# Mutating a nanobody against bacterial dUTP diphosphatase

The target is a bacterial dUTP diphosphatase, an enzyme that hydrolyses dUTP to dUMP and pyrophosphate. The site spans strands and adjoining loops, where hydrophobic side chains lie beside an exposed stretch of backbone.

Target sequence: MPSKAYPGDLGFDLYASVDCEIPPSEQAAVGTGITVEMPEGWGGILKDRSSMALKRIYISAGVIDQGYRGEIKALLRNESQVTYKIRRGDKIAQMVPVQVTDWTVMETSGLKDTDRDANGFGSSGK

Starting nanobody (VHH) sequence: QVQLVESGGGSVQAGGSLRLSCAASGSSISNYAMGWYRQAPGKQRELVAAIDLLLFKIYADFVKGRFTISRDNAKNTVYLQMNSLKPEDTAVYYCKAILSNDPLDEDGISYWGQGTQVTVSS

Structure prediction before any mutation:
């Protein structure tokens, strides 16, 4: 029975590259030993594992911009009353690829109509 | 079902470059995540680089920008460009094909090549 892979999984599993401990009410940036180069138009979001969230261990921040080239680290927050132990090789997060949306934010009233600027359109009347 | 053959290994002086190729046959690699691993004598096999179906590239931190993975699905081939080689890079390099969306999946169906030796002398 597979323990890590299911059909339809969309993300990359991230594994701890070091041993570490996170005391109660503290957080740690846990390294994964990898870097990621994302194609144009894509970014990533780190997600908690449900098994860790049940133990009150959460990802605090997880947006990875397309241009980020540093080591991927999972910022894990321990909101339990016991020290959480991580061993090298433990799965600590998942990175989900996200396509960057290229859409225009509009406000329904008060926006100026910038498409009406005809300065570059043969407007010199010459 | 897919067969993988690595080439491009050899001996090189420190600071030099090599380009490894992994030619696949029997199936198209267009449906596989692809990876390069290495194993030095007495050490465990370790990830060097991987590339998924969306062209996300994953590198071990020790690569530090020196290596580049790429794939050419039309030629059914995966490459590893290795620059600024160090003696610590001496190992047998293996190509891996993984039938999974996750190029780091260790439990899914996967296929390995036979390996190509890279030797970097100081």
């Amino acid at each position: 029975m597979p323990s890590k892979a299911y059909p339809g999984d969309l993300g990359f599993d991230l594994y701890a590259s070091v041993d570490c401990e996170i005391p109660p009410s503290e957080q740690a940036a846990v390294g994964t030993g990898i870097t990621v180069e994302m194609p144009e138009g894509w970014g990533g979001i780190l997600k908690d594992r449900s098994s860790m969230a049940l133990k009150r261990i959460y990802i605090s921040a997880g947006v990875i911009d397309q241009g980020y080239r540093g080591e991927i680290k999972a910022l894990l927050r321990n909101e339990s009353q016991v020290t959480y132990k991580i061993r090298r090789g433990d799965k600590i997060a998942q990175m989900v690829p996200v396509q960057v949306t290229d859409w225009t934010v509009m406000e329904t009233s008060g926006l100026k109509d910038t498409d009406r600027d005809a300065n570059g359109f043969g407007s010199s009347g010459k | 079902q897919v067969q993988l053959v690595e080439s491009g290994g050899g001996s090189v002086q420190a600071g030099g470059s090599l380009r490894l190729s992994c030619a696949a046959s029997g199936s198209s690699i267009s449906n596989y995540a692809m990876g390069w691993y290495r194993q030095a004598p007495g050490k465990q096999r370790e990830l060097v680089a991987a590339i998924d179906l969306l062209l996300f590239k994953i590198y071990a931190d020790f690569v530090k920008g020196r290596f580049t993975i790429s794939r050419d699905n039309a030629k059914n081939t995966v490459y590893l460009q290795m620059n600024s080689l160090k003696p610590e890079d001496t190992a047998v390099y293996y190509c891996k094909a993984i039938l999974s969306n996750d190029p780091l999946d260790e439990d899914g169906i996967s296929y390995w090549g036979q390996g190509t030796q890279v030797t970097v002398s100081s």

Residues are numbered sequentially along each chain, without an antibody scheme. All structures and effects on binding described here are computed, not measured.

At the start, binder Lys57 and Tyr59 in CDR2 and framework Asp61 form backbone hydrogen bonds with target Glu37, Thr35 and Gly33, respectively. CDR2 residues Leu54, Phe56 and Ile58 cover a hydrophobic surface that includes target Phe12, Ile34, Met38 and Trp42. In CDR3, Asp102 and Pro103 rest against target Phe12.

## 1. Lys57Asn/Tyr59Ile

Lys57Asn/Tyr59Ile, in CDR2, greatly reduces predicted binding relative to the start. The original residues pair with the backbone of target Glu37 and Thr35, and the lysine also packs against Glu37. The mutant cannot be placed reliably, so its contacts are unknown. Asparagine's low preference for strands may disturb the pairing.

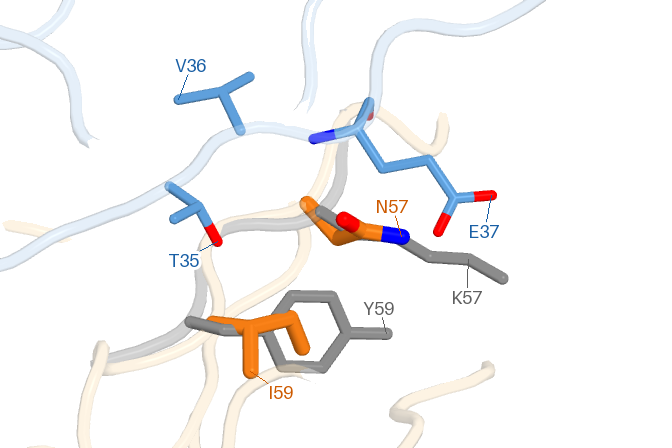
Lys57Asn/Tyr59Ile overlaid on the earlier pose, with old side chains gray, new ones orange, and target Thr35, Val36 and Glu37 blue. Each close-up shows one of several predicted models, with close polar atoms joined by dashes; the text goes by what most predictions agree on, which may be fewer bonds.

## 2. Leu99Arg/Leu104Phe

With Leu99Arg/Leu104Phe in CDR3, predicted binding is improved, and this becomes the working design. Position 99 makes no lasting contact in either form. Leu104 only grazes target Asp13 and Ile34, whereas Phe104 lies against target Phe12, suggesting useful aromatic packing. Binder Phe56 and Pro103 give up their contacts with Phe12, while binder Leu54 reaches target Pro97.

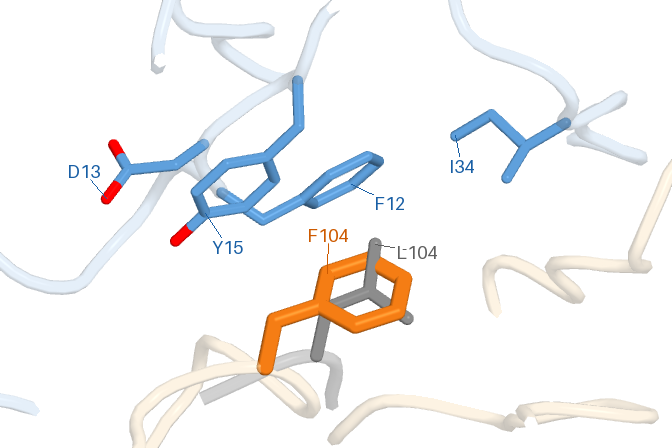
Leu104Phe with target Phe12, Asp13, Tyr15 and Ile34.

## 3. Ala33Pro/Asp52Thr

Ala33Pro/Asp52Thr improves predicted binding, and both mutations are kept. CDR1 position 33 has no steady contact before or after, and CDR2 position 52 loses a faint one with target Phe12. Binder Asp102 gains packing against target Asp13. These contacts explain little, though proline may stiffen its loop.

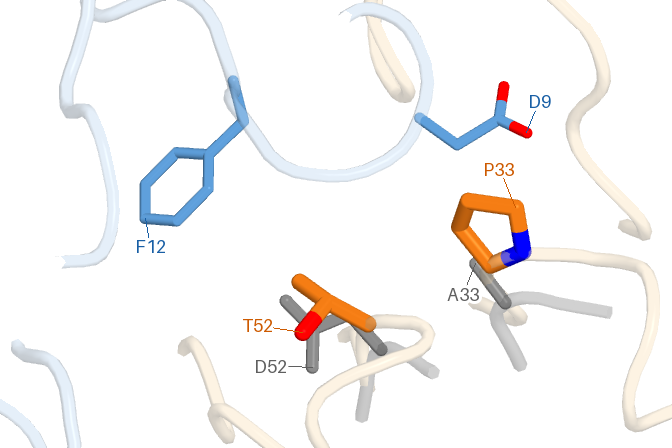
Ala33Pro/Asp52Thr with target Asp9 and Phe12.

## 4. Thr52Val/Asn101Ser

Thr52Val/Asn101Ser reduces predicted binding and is not kept. Val52 meets target Phe12, which the threonine does not engage. In CDR3, Ser101 hydrogen-bonds to the backbone of target Gly11, in a loop that the asparagine only brushes. Both contacts look favorable, so they leave the loss unexplained.

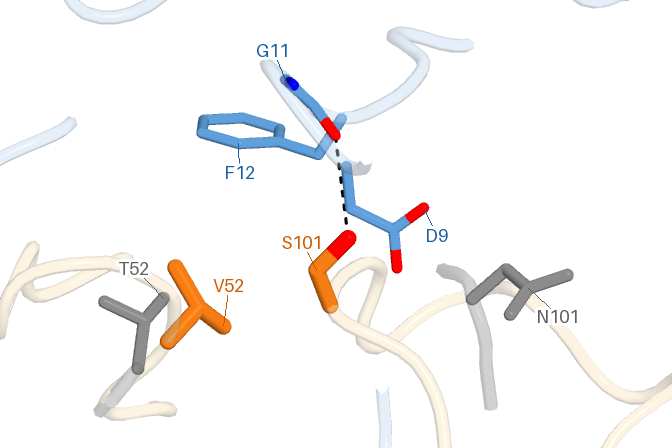
Thr52Val/Asn101Ser with target Asp9, Gly11 and Phe12, the old binder overlaid on the new pose.

## 5. Phe56Leu/Ser100His

After Phe56Leu/Ser100His, predicted binding is sharply reduced. Binder Phe56 sits among target Met38, Pro39, Trp42 and Pro97, while Ser100 in CDR3 has no stable contact. No dependable complex emerges for the mutant. Leucine is hydrophobic too, but may be too small to replace the ring.

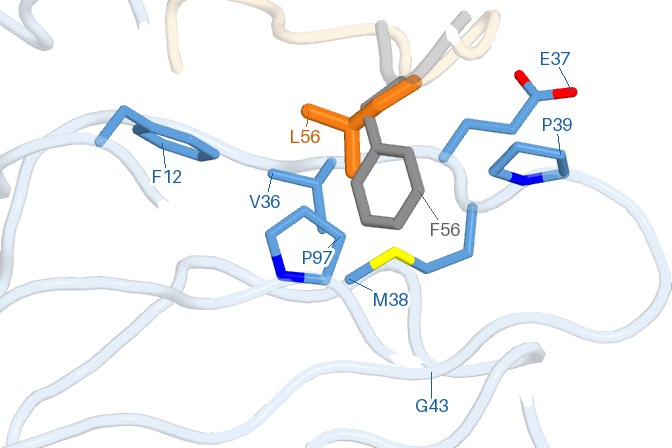
Phe56Leu with target Phe12, Met38, Pro39 and Pro97.

## 6. Phe56Thr/Ser100Asp

Phe56Thr/Ser100Asp greatly reduces predicted binding. Of the ring's packing partners, Thr56 keeps only target Met38, losing Pro39, Trp42 and Pro97. Binder position 100 still does not engage the target. A short polar side chain probably leaves the hydrophobic pocket underfilled, although the added charge may also matter.

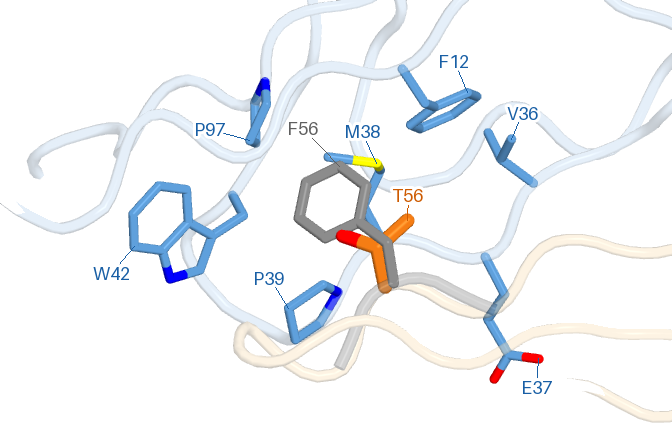
Phe56Thr with target Met38, Pro39, Trp42 and Pro97.

## 7. Leu54Asp/Phe56Asp

Leu54Asp/Phe56Asp brings a large reduction in predicted binding. Both original CDR2 side chains lie against target Trp42 and Pro97, and the mutant has no reliable binding arrangement. Burying carboxylates on this nonpolar surface would likely strip them of water with little compensation.

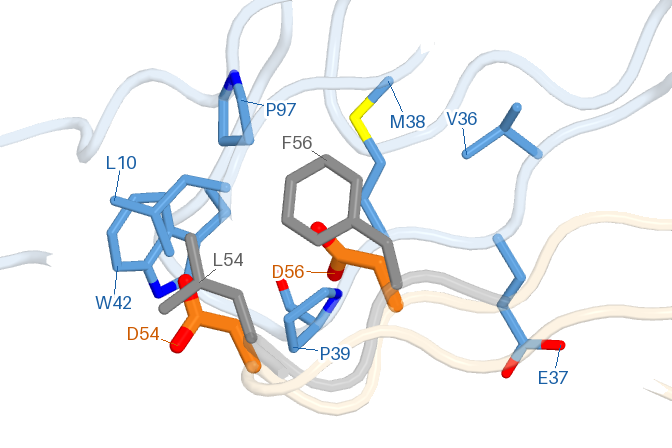
Leu54Asp/Phe56Asp overlaid on the earlier pose, with target Leu10, Met38, Trp42 and Pro97.

## 8. Leu53Ile/Lys57Arg

Leu53Ile/Lys57Arg, in CDR2, leaves predicted binding essentially unchanged, and the working design stays as it is. Position 53 trades a marginal contact with target Asp9 for one with Pro7. Arg57 keeps the backbone bond to target Glu37, while packing against that residue passes to binder Tyr59. These conservative exchanges appear to preserve the strand pairing.

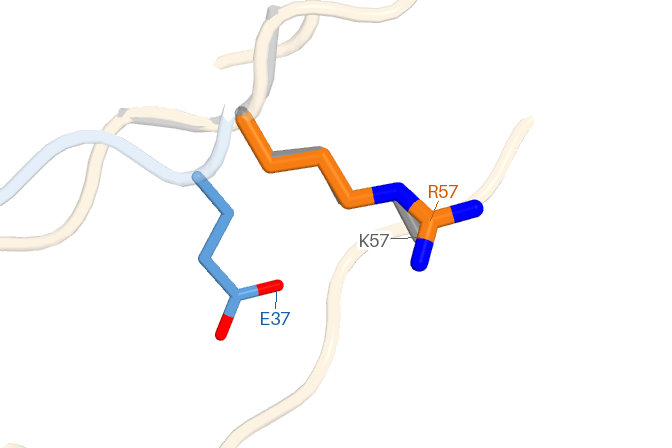
Lys57Arg with target Glu37.

## 9. Leu55Phe/Phe56Arg

With Leu55Phe/Phe56Arg, predicted binding is greatly reduced. Binder Leu55 only skims target Glu37 and Pro39, whereas Phe56 occupies the hydrophobic pocket. The mutant's placement is uncertain, but a charged arginine plausibly suits that pocket poorly.

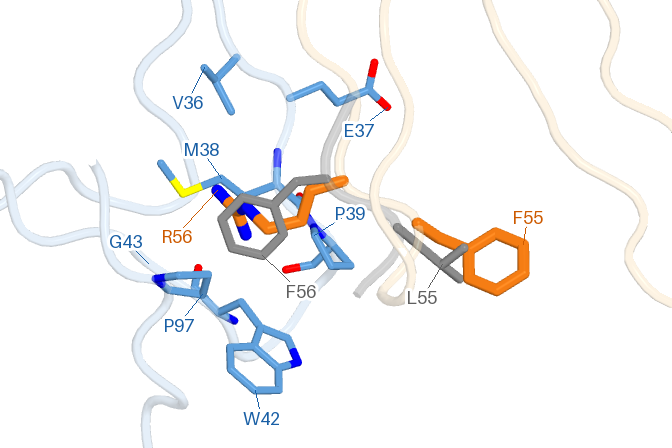
Leu55Phe/Phe56Arg overlaid on the earlier pose, with target Glu37, Met38, Pro39 and Trp42.

## 10. Pro33Tyr/Phe56Trp

Pro33Tyr/Phe56Trp improves predicted binding and becomes the working design. Trp56 retains target Met38, Pro39, Trp42 and Pro97 and adds Phe12, Gly43 and Met95, suggesting that the larger ring fills the pocket more completely. Binder Tyr33, unlike the proline, hydrogen-bonds to the backbone of target Leu10 and Gly11, and binder Leu53 settles against Leu10. Either mutation could contribute.

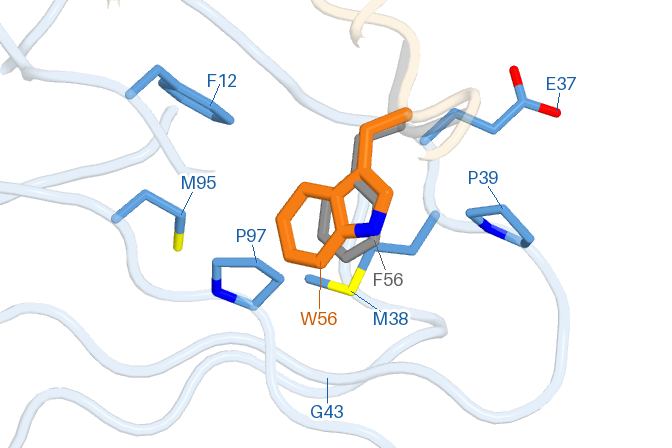
Phe56Trp with target Phe12, Met38, Gly43, Met95 and Pro97.

## 11. Tyr33Pro/Ile98Thr/Gly108Ala

With Tyr33Pro/Ile98Thr/Gly108Ala, predicted binding is improved, and all three mutations are carried forward. Restoring proline removes the tyrosine's bonds to target Leu10 and Gly11, so these seem dispensable. CDR3 positions 98 and 108 have no persistent contact before or after.

Elsewhere, binder Asn101 gains a hydrogen bond to the backbone of target Leu10, while binder Asp102 and Asp61 gain packing against target Tyr15 and Glu71, respectively. The benefit may therefore be indirect, through loop shape.

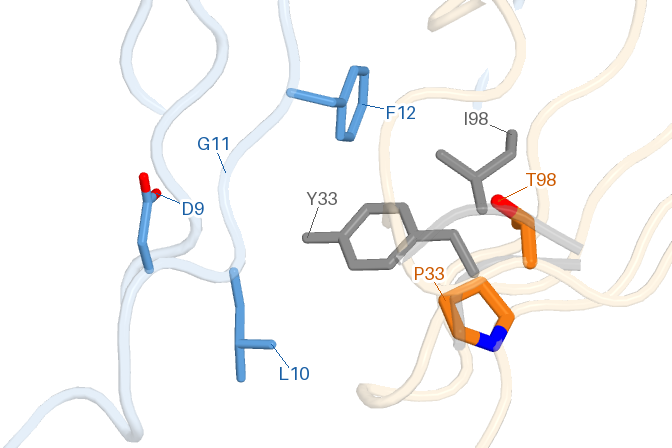
Tyr33Pro/Ile98Thr with target Asp9, Leu10, Gly11 and Phe12.

## 12. Leu54Phe/Trp56Tyr/Asn101Tyr

Leu54Phe/Trp56Tyr/Asn101Tyr sharply reduces predicted binding. Phe54 lacks the leucine's contact with target Leu10. Tyr56 reaches target Val36 and bonds to the Gly43 backbone, but loses Phe12 and Met95. Tyr101 bonds to the backbone of target Lys4 and Ala5 instead of Leu10, and binder Asp102 and Asp61 lose their packing against target Tyr15 and Glu71. The new hydrogen bonds apparently cannot offset these losses.

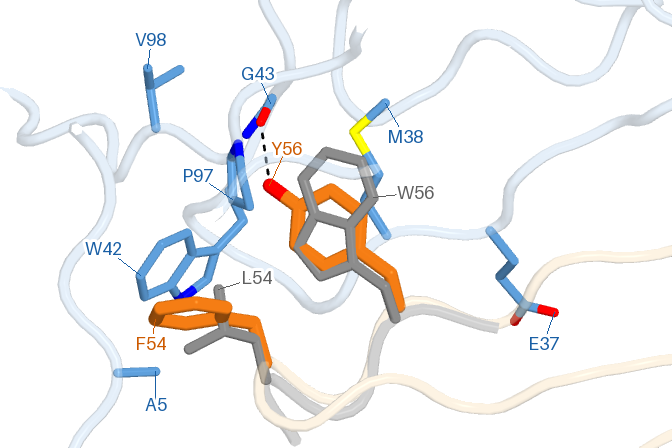
Leu54Phe/Trp56Tyr with target Met38, Trp42, Gly43 and Pro97.

## 13. Trp56Arg/Asn101Tyr

For Trp56Arg/Asn101Tyr, predicted binding is greatly reduced. The mutations remove the indole ring from the pocket and the asparagine that bonds to target Leu10, and no trustworthy pose results. As in design 9, charge in a nonpolar pocket is a likely cause, though it is not tested alone.

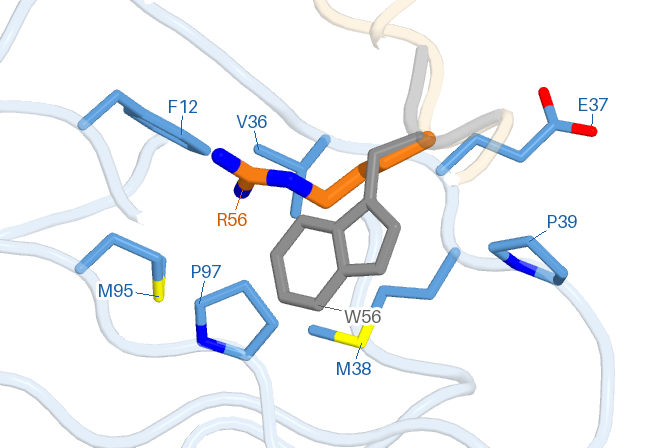
Trp56Arg overlaid on the earlier pose, with target Phe12, Met38, Met95 and Pro97.

## 14. Ile58Met/Tyr59Phe/Phe104Trp

Ile58Met/Tyr59Phe/Phe104Trp causes a large reduction in predicted binding. Met58 keeps target Phe12 but loses Ile34. Phe59 preserves the backbone bond to target Thr35 and adds packing against Glu37. Trp104 contacts target Tyr15 and Ile34, as Phe104 now does in the working design.

The binder shifts, however, separating its Leu54 from target Pro97 and breaking the hydrogen bonds from its Asn101 and Asp102 to target Leu10 and Tyr15. The altered side-chain shapes may displace the wider interface.

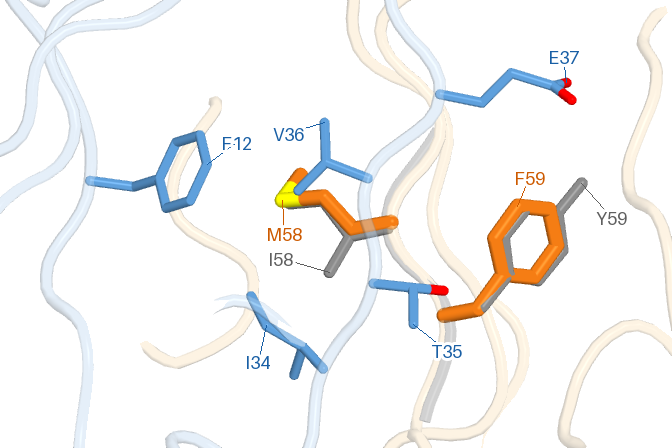
Ile58Met/Tyr59Phe with target Phe12, Ile34, Thr35 and Glu37.

## 15. Trp56His/Tyr59Leu

Trp56His/Tyr59Leu greatly reduces predicted binding. The original residues fill the pocket and pair with target Thr35, respectively, while the mutant cannot be positioned with confidence. Histidine, smaller and more polar than tryptophan, probably covers the pocket poorly, and the leucine may add to the loss.

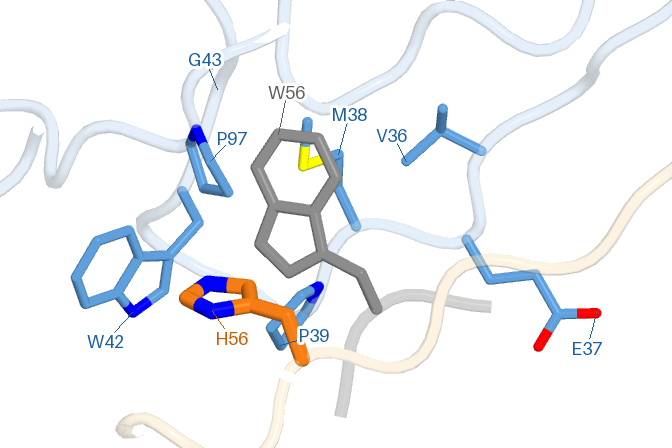
Trp56His with target Met38, Pro39, Trp42 and Pro97.

## 16. Tyr59Gln/Asn101Leu

With Tyr59Gln/Asn101Leu, predicted binding is reduced, and the working design stands. Gln59 keeps the backbone pairing with target Thr35 and adds a hydrogen bond to it. Leu101 lies against target Asp9 and Leu10 but lacks the asparagine's bond to the Leu10 backbone. Binder Asp102 and Phe104 both leave target Tyr15, gaining contacts with Asp13 and Phe12, respectively. This CDR3 rearrangement may underlie the loss.

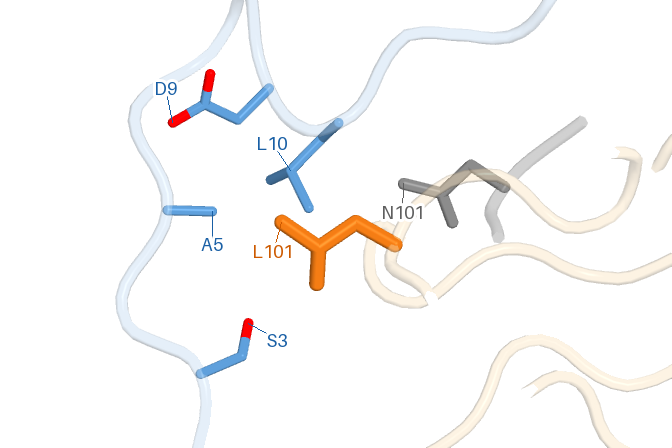
Asn101Leu with target Ser3, Ala5, Asp9 and Leu10, the old binder overlaid on the new pose.

## The final design and what the target favors

Design 11 is the best overall, with a confidently modelled interface and predicted binding greatly improved over the start. It carries Ala33Pro/Asp52Thr/Phe56Trp/Ile98Thr/Leu99Arg/Leu104Phe/Gly108Ala.

Final sequence: QVQLVESGGGSVQAGGSLRLSCAASGSSISNYPMGWYRQAPGKQRELVAAITLLLWKIYADFVKGRFTISRDNAKNTVYLQMNSLKPEDTAVYYCKATRSNDPFDEDAISYWGQGTQVTVSS

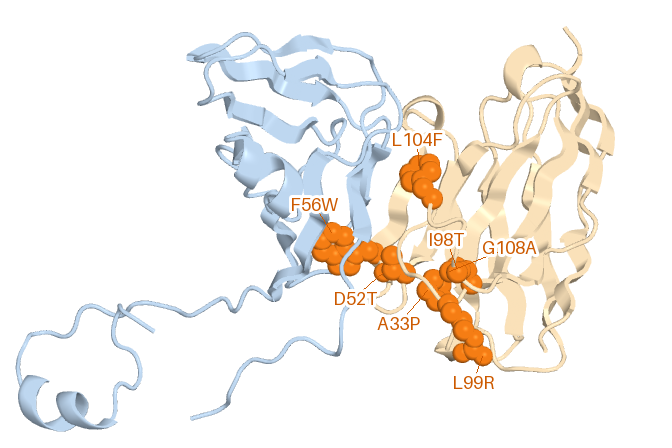
The final complex, with the target pale blue, the binder pale orange, and side chains that differ from the start as orange spheres.

Because mutations are always tested together, preferences at single positions are inferences. The predictions favor a large hydrophobic aromatic at binder position 56, with tryptophan reaching most of the pocket formed by target Phe12, Met38, Pro39, Trp42, Gly43, Met95 and Pro97. Aliphatic Leu54 and Ile58 flank it on the binder. Binder positions 57, 59 and 61 pair with the target backbone, with lysine or arginine accepted at 57 and tyrosine preferred at 59. In CDR3, the predictions favor polar Asn101 and Asp102 bonding to target Leu10 and Tyr15, and Phe104 lying against target Tyr15 and Ile34.

They disfavor small, polar or charged residues at binder position 56, and even tyrosine appears there only in a design with much lower predicted binding. They also argue against charge at 54, and against gaining new hydrogen bonds at the cost of pocket packing or the hold of CDR3 on target Tyr15.